# An Antibody Fv Against a 4,5-Dioxygenase: Mutations at the Interface

The binder covers a surface of the Pseudomonadota 4,5-dioxygenase where a helix meets a long loop, mixing aromatic side chains with positively charged arginines. All structures and binding outcomes here are predicted from computed models, not measured.

Target sequence: MIPADPARRSGESPAVESWHAHVYFDAATRDAAWALRERIVATFGAAMQMGRFHERPVGPHPRWSYQVAFKPEEFARIATWLALHHDGLDVFLHPNTGDALTDHRDRAIWIGRSHVLDLAVLGG

Starting Fv: VH: EVQLVQSGAEVKKPGSSVKVSCKASGYTFSSYYISWVRQAPGQGLEWMGEIEPKYGLTYYAQKFQGRVTITADESTSTAYMELSSLRSEDTAVYYCARSRIETPVLDYWGQGTLVTVSS VL: NFMLTQPHSVSESPGKTVTISCTRSSGSFLIHPLQWYQQRPGSAPTTVIYRNDERPSGVPDRFSGSIDSSSNSASLTISGLKTEDEADYYCQSTDDYGYLIVFGGGTKLTVL

Co-folded model of the target and the binder:
């Protein structure tokens, strides 16, 4: 059970500890998604952490995906690069503030088309 | 606290099968993978395979492909590893371990289950 | 497929610093981050380093991890060695997709 958090009141902004960008794909775009993954690693190296290449939906994500995790100081560079080079793949970005449900539901940034998340798996 | 509690030691004859259980508690079972790792006496760690409990997707090391079956029961928060056609070289301690979804870190381990295969 | 190669054993005196290496035969630790596990005799392994250089809470800060991209190797460094650090240490990583988990052969650390 998570107690009510008064610091989450409307007058205060939570700290952003990190960002995740999820590159969405499917069987038809698998090769394009892998190629983009290789370019992300080559471009950013140690400035981010690359997650598993999921060839099925995982967590709240309704598509196949992989995660790129990075610190807030990298946001401008990485988000700008993804906006220019996502190669037609949809990208879901969200901050990590300690409130996963709110971060995915209310703080989503989409490059390309948006998707409906499975928020039930995020629990309170 | 996170706990993985395994079933007790087993003594098996060559050619038979063994099924080891791993009951998880202290976390949301479907939010992590379960890996199985074995260790023969005096030897190193050897990864056997893992399962994603929500969808039942399994990955097996090539060495065990065809002999190992990993399953999970979300209603009881329990994973199972079954190894068939047992041989004496399968004598080992068998561990289950919780694995993170994005980086396969084995962050919590069961206590181990000794399986002895002898005639 | 790839391998993780560790020395079979290392030894050092209490209070000193030891480094245990792990070399990846192909691929990069930037894509395939590496974990270090400690296993004391008769016990299950425990994580001492994850994602190349991060320490779980409760692990002493005298444990540190690093990687060297030019030699495709990783190092576990233990400073201020204590007799309780005597254990087997395993490195672990994955293939490019994150599907296959591979352990190094293990390193026995003796503290004399």
């Amino acid at each position: 059970m998570i107690p009510a958090d008064p610091a989450r009141r409307s007058g205060e902004s939570p700290a952003v500890e990190s960002w995740h960008a999820h590159v969405y794909f499917d069987a038809a775009t698998r090769d394009a998604a892998w190629a983009l993954r290789e370019r992300i690693v080559a471009t950013f190296g140690a400035a981010m952490q690359m997650g598993r290449f999921h060839e099925r939906p995982v967590g709240p994500h309704p598509r196949w995906s992989y995660q790129v995790a990075f610190k807030p100081e990298e946001f401008a560079r990485i988000a700008t690069w993804l906006a220019l080079h996502h190669d037609g793949l949809d990208v879901f970005l969200h901050p990590n503030t300690g409130d996963a449900l709110t971060d995915h539901r209310d703080r989503a940034i989409w490059i390309g088309r948006s998707h409906v998340l499975d928020l039930a798996v995020l629990g309170g | 606290e996170v706990q993985l509690v395994q079933s007790g030691a087993e003594v098996k004859k060559p050619g038979s099968s063994v099924k080891v259980s791993c009951k998880a508690s202290g976390y949301t079972f479907s939010s992590y993978y379960i890996s199985w790792v074995r260790q023969a006496p005096g030897q190193g760690l050897e990864w056997m395979g893992e399962i994603e409990p929500k969808y039942g997707l399994t990955y097996y090391a090539q060495k065990f492909q065809g002999r190992v079956t990993i399953t999970a029961d979300e209603s009881t928060s329990t994973a199972y590893m079954e190894l068939s056609s047992l041989r004496s070289e399968d004598t080992a301690v068998y561990y289950c371990a919780r694995s993170r979804i994005e980086t396969p870190v084995l962050d919590y381990w069961g206590q181990g289950t000794l399986v002895t295969v002898s005639s | 497929n790839f391998m993780l190669t560790q020395p079979h054993s290392v030894s050092e005196s209490p209070g000193k610093t030891v480094t245990i290496s792990c070399t990846r035969s192909s691929g990069s630790f930037l894509i395939h981050p590496l974990q270090w596990y400690q296993q004391r005799p008769g016990s299950a392994p425990t994580t001492v380093i994850y994602r190349n250089d991060e320490r779980p809470s409760g692990v002493p800060d005298r444990f540190s991890g690093s990687i060297d991209s030019s030699s495709n190797s990783a190092s576990l460094t233990i400073s201020g060695l204590k007799t309780e650090d005597e254990a087997d240490y395993y490195c672990q990583s994955t293939d490019d997709y994150g599907y296959l988990i591979v352990f190094g052969g293990g390193t026995k650390l003796t503290v004399l």

Binder residues are marked HC (heavy chain) or LC (light chain), and numbering is sequential along each chain. The starting interface centres on target R52, which forms a salt bridge with HC E50, lies against HC Y33 and hydrogen-bonds to CDR-H3 and CDR-L3. Each round mutates the working design, the best so far, and is judged against it.

## 1. LC L30Y

LC L30Y places an aromatic ring in CDR-L1, where the leucine rests against target A46. Computed binding is essentially unchanged, and the leucine stays. The tyrosine reaches target G45 as well as A46, while a salt bridge between HC K54 and target D118 disappears. Such small target residues may offer a larger ring little to grip.

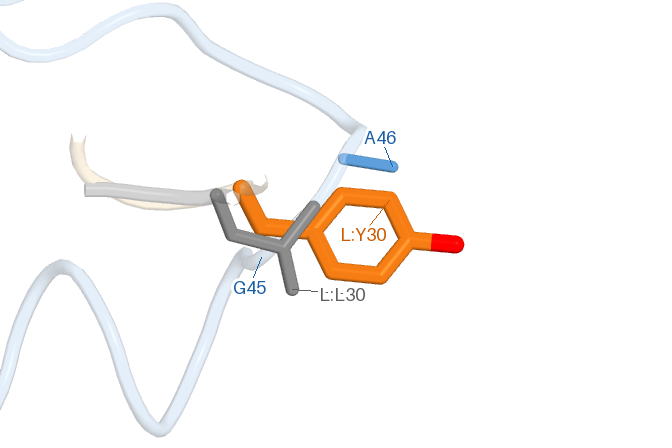
LC L30Y beside target G45 and A46, with the old side chain in gray, the new one in orange and target residues in blue. Dashes in these pictures mark polar contacts in a single prediction; only those that persist from model to model count as bonds in the text.

## 2. HC E102W/LC Y97I

This round makes HC E102 a tryptophan and LC Y97 an isoleucine. The CDR-H3 glutamate hydrogen-bonds to target H54 and the R52 backbone, and touches Q67. The CDR-L3 tyrosine lies against target W34 and F53, hydrogen-bonding to R30 and the F53 backbone.

The pair underperforms badly in silico and is discarded. The complex cannot be modelled reliably, and the two mutations' effects cannot be separated.

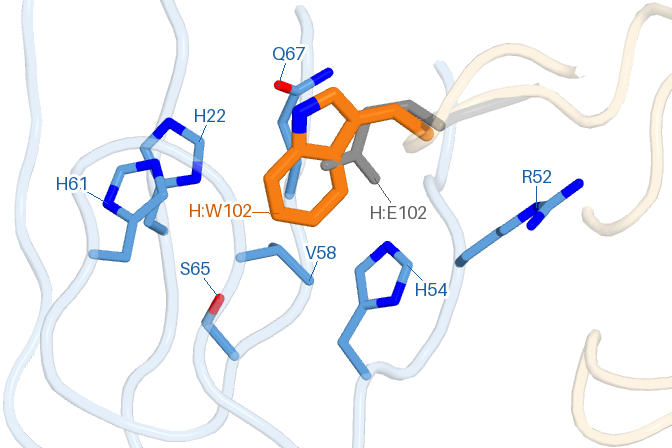
HC E102W with target H22, R52, H54, H61 and Q67.

## 3. HC E52R

HC E52R reverses the charge of a CDR-H2 residue that sits against target R56. Computed binding goes down sharply, so the glutamate remains. No trustworthy placement of the binder emerges, but repulsion between the two arginines is a plausible cause.

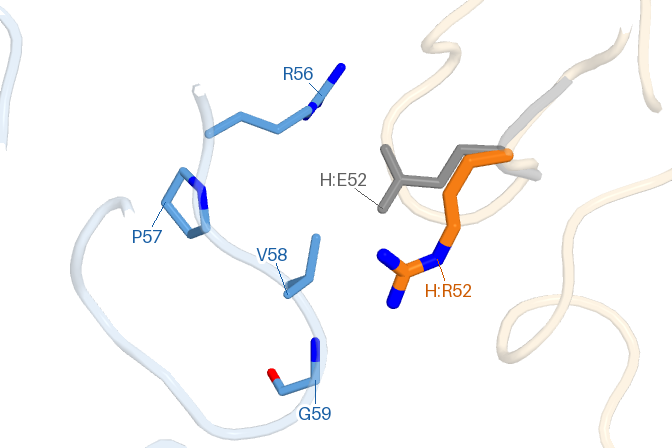
HC E52R, laid onto the earlier design's pose, near target R56, P57, V58 and G59.

## 4. HC E52R/Y55D

The same reversal beside target R56 now comes with HC Y55D, replacing a tyrosine that only grazes target P57. The variant performs about as well in silico as the working design and is not adopted.

HC R52 sits close to the like-charged target R56, but HC D55 forms a salt bridge with that target arginine. Comparison with round 3 shows that HC Y55D offsets the penalty, probably by restoring local negative charge. Elsewhere, HC K54 loses its bridge to target D118, and LC R51 its packing against target Q49.

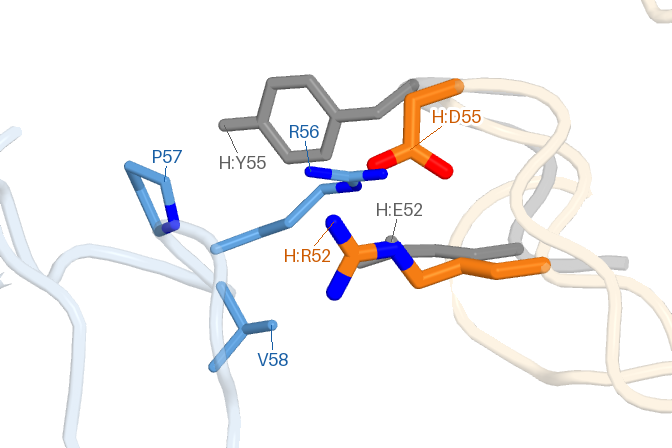
HC E52R/Y55D with target R56, P57 and V58.

## 5. HC Y55E/L57V

HC Y55E replaces the tyrosine skimming target P57 with an acid, while HC L57V shortens the leucine lying against target R56. Computed binding goes up, and both mutations enter the working design.

The valine still touches target R56, whereas the glutamate finds no lasting partner. LC L30 gains contact with target G45, and the bridge from HC K54 to target D118 is lost. These contacts do not clearly explain the gain. Longer-range attraction to target R56 may contribute, but neither mutation is tested alone.

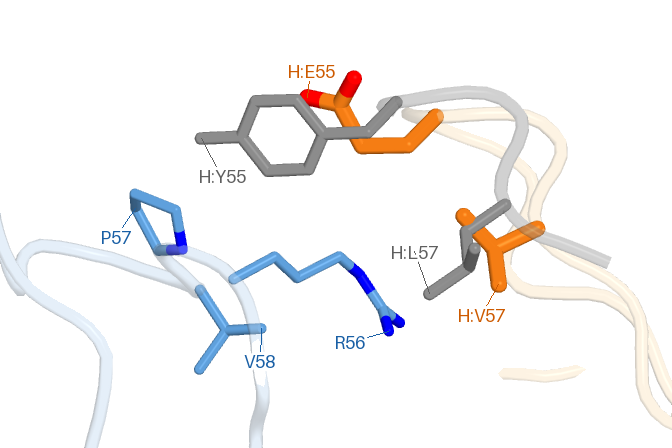
HC Y55E/L57V with target R56, P57 and V58.

## 6. HC E102S

HC E102S puts a short, neutral side chain in place of the glutamate that engages target R52, H54 and Q67. The variant underperforms by a wide margin in silico and is set aside. Its binding geometry is uncertain, but serine is probably too short to reproduce the glutamate's side-chain hydrogen bonds.

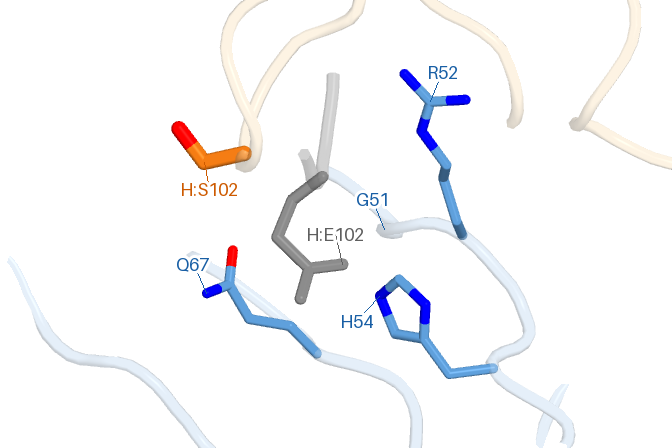
HC E102S, laid onto the earlier design's pose, with target G51, R52, H54 and Q67.

## 7. HC I101Y/E102V

HC I101, whose backbone hydrogen-bonds to target R52, becomes tyrosine, and HC E102, the partner of target H54, becomes valine. Computed binding goes down steeply, and neither mutation is kept. The model yields no dependable contacts. Losing the glutamate is a likely cause, given round 6, although the bulky tyrosine may also contribute.

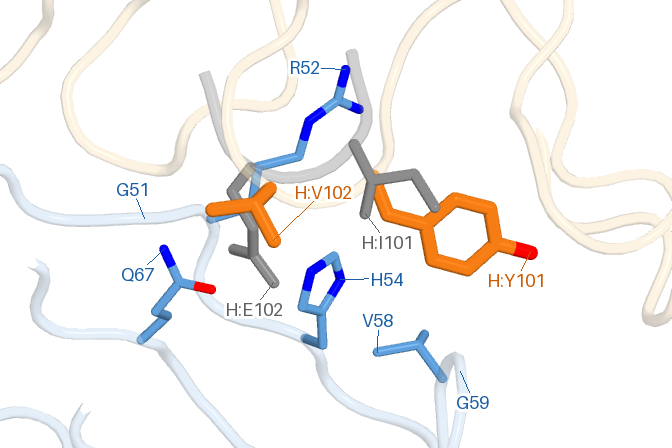
HC I101Y/E102V with target R52, H54, V58 and Q67.

## 8. LC Y97R

LC Y97R exchanges the ring lying against target W34 and F53 for a flexible, positive side chain. It outperforms the working design in silico and is carried forward.

The arginine keeps the contact with target W34 and the backbone hydrogen bond with F53, but gives up packing against F53 and approaches the positive R30. LC Y99 also loses its hydrogen bond to target E55. The contacts leave the improvement unexplained.

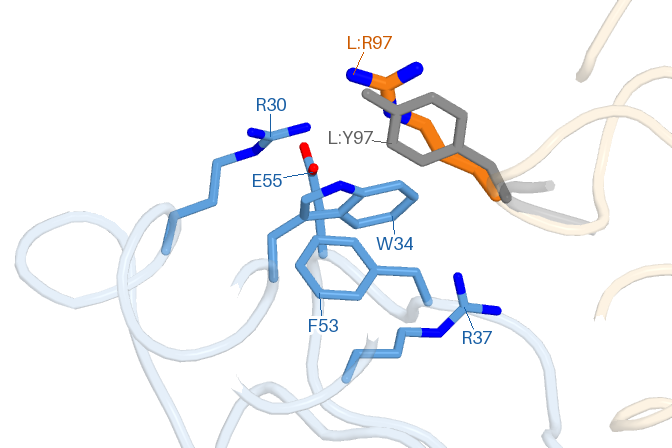
LC Y97R with target R30, W34, R37, F53 and E55.

## 9. HC E102W/LC R97L

Tryptophan replaces HC E102 beside target R52, H54 and Q67, and leucine replaces LC R97 beside target W34. Computed binding goes down markedly, leaving the working design as it is.

The tryptophan spreads across target H22, H54, V58, H61, S65, Y66 and Q67, and HC Y33 and HC I101 gain contact with target H54. The leucine touches target W34 and F53. Both positions keep their backbone pairing, but the glutamate's side-chain hydrogen bonds are gone. Broader packing apparently cannot compensate for removing the two charged residues.

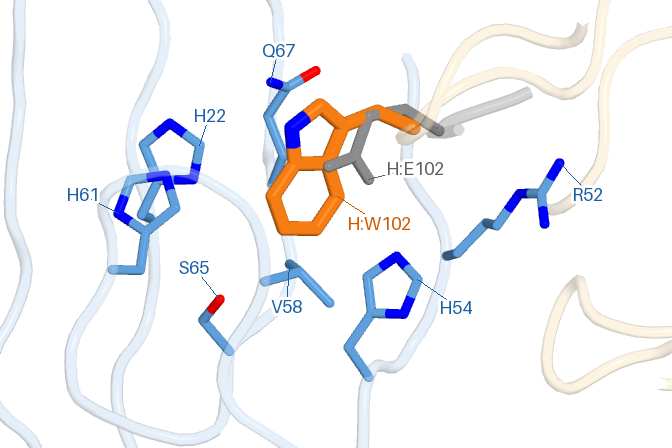
HC E102W among target H22, H54, V58, H61, S65 and Q67.

## 10. HC E102H

HC E102H substitutes a polar ring for the carboxylate that bonds to target H54 and the R52 backbone. The variant underperforms in silico and is dropped. Histidine preserves the backbone pairing, a hydrogen bond to target H54 and contact with Q67, but loses the side-chain bond to the R52 backbone and packing against H54. This partial mimicry may explain why it costs less than serine.

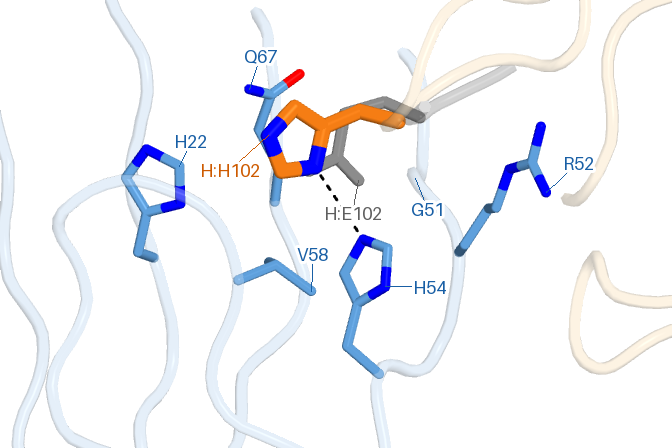
HC E102H with target G51, R52, H54 and Q67.

## 11. LC D96I

LC D96I introduces a branched hydrophobic residue where aspartate touches target W34 and hydrogen-bonds through its backbone to target R37. Computed binding goes down, so the aspartate stays.

The isoleucine only brushes target W34, and the R37 bond disappears. Neighbouring LC R97 loses its hold on target W34 and F53, suggesting that CDR-L3 shifts. New contacts from LC Y99 to target E55 and from HC E102 to target G51 seem insufficient to compensate.

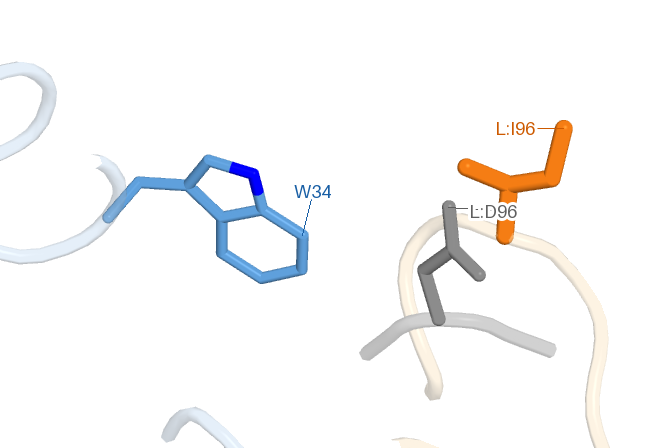
LC D96I beside target W34.

## 12. LC R97F

LC R97F returns a ring to the position that touches target W34 and lies near R30. Phenylalanine underperforms arginine in silico and is not retained. It nestles against target W34 and F53 and keeps the backbone bond, while LC Y99 regains its bond to target E55. As in round 8, arginine is favored over an aromatic residue for reasons the contacts do not reveal.

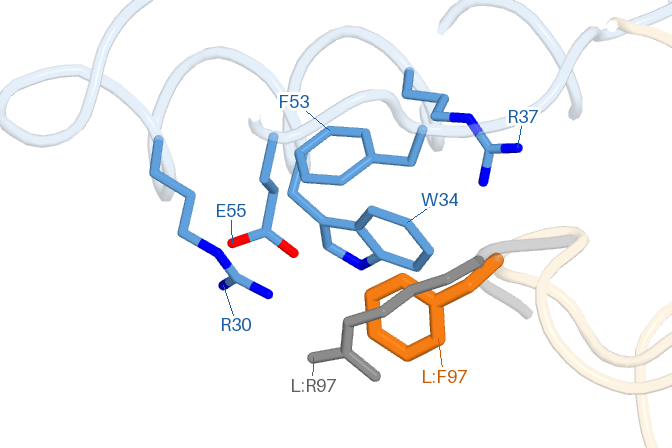
LC R97F with target R30, W34, R37, F53 and E55.

## 13. HC T103L/LC D96T

HC T103, which has no stable target contact, becomes leucine, and LC D96, beside target W34 and R37, becomes threonine. Computed binding goes down, and the pair is rejected. The leucine scarcely reaches target R52, while the threonine preserves the aspartate's contacts. Losing negative charge near target R37 would fit both this result and round 11, although the leucine could also be responsible.

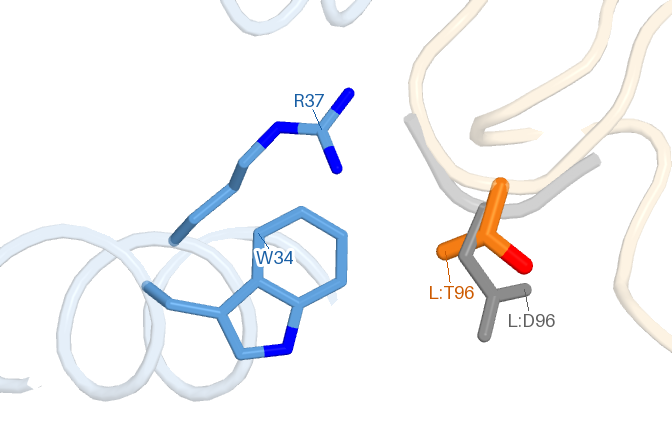
LC D96T with target W34 and R37.

## 14. LC N52R

LC N52R lengthens a CDR-L2 residue that makes no persistent contact with the target. The variant outperforms the working design in silico and replaces it. The arginine lies against target A46 and hydrogen-bonds to the M48 backbone, although HC P104 loses contact with target R52. Its reach probably supplies an anchor unavailable to asparagine.

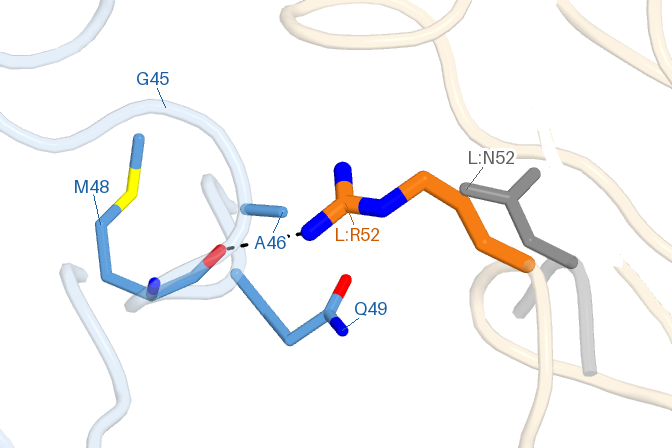
LC N52R with target G45, A46, M48 and Q49.

## The resulting design and the target's preferences

The best design carries HC Y55E/L57V and LC N52R/Y97R, and far outperforms the starting Fv in silico.

Final Fv: VH: EVQLVQSGAEVKKPGSSVKVSCKASGYTFSSYYISWVRQAPGQGLEWMGEIEPKEGVTYYAQKFQGRVTITADESTSTAYMELSSLRSEDTAVYYCARSRIETPVLDYWGQGTLVTVSS VL: NFMLTQPHSVSESPGKTVTISCTRSSGSFLIHPLQWYQQRPGSAPTTVIYRRDERPSGVPDRFSGSIDSSSNSASLTISGLKTEDEADYYCQSTDDRGYLIVFGGGTKLTVL

In its moderately confident model, HC E52 forms a salt bridge with target R56, and LC R97 touches both target W34 and F53. Target M1, I2 and P3 also meet CDR-H3 and the region around CDR-L2, contacts that no round tests directly.

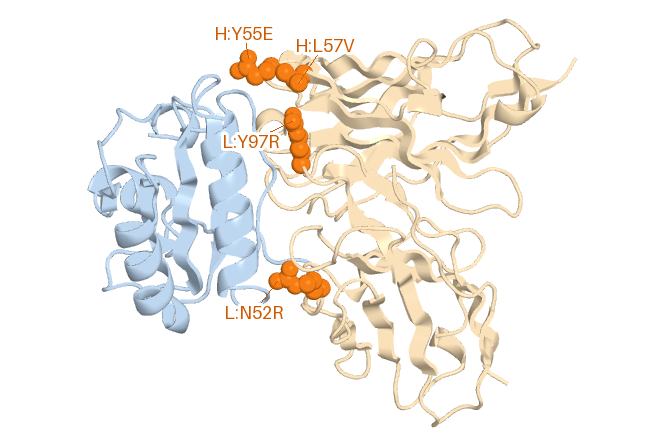
The whole final complex, with the target in pale blue, the binder in pale orange and side chains that differ from the start as orange spheres.

The predictions favor a binder that surrounds target R52 with HC Y33, HC E50 and hydrogen bonds from CDR-H3 and CDR-L3. Glutamate is preferred at HC 102, where it bonds to target H54 and the R52 backbone. Near target R56, they favor an acidic CDR-H2, with HC E52 alongside the HC E55/V57 pair. In the light chain, they favor aspartate at LC 96 and arginine at LC 97 against target W34, R37 and F53, plus arginine at LC 52 to reach target A46 and M48.

They disfavor replacing HC E102, adding uncompensated positive charge beside target R56, and placing hydrophobic side chains at LC 96 or LC 97. On this surface, extra packing alone is a poor guide to predicted binding.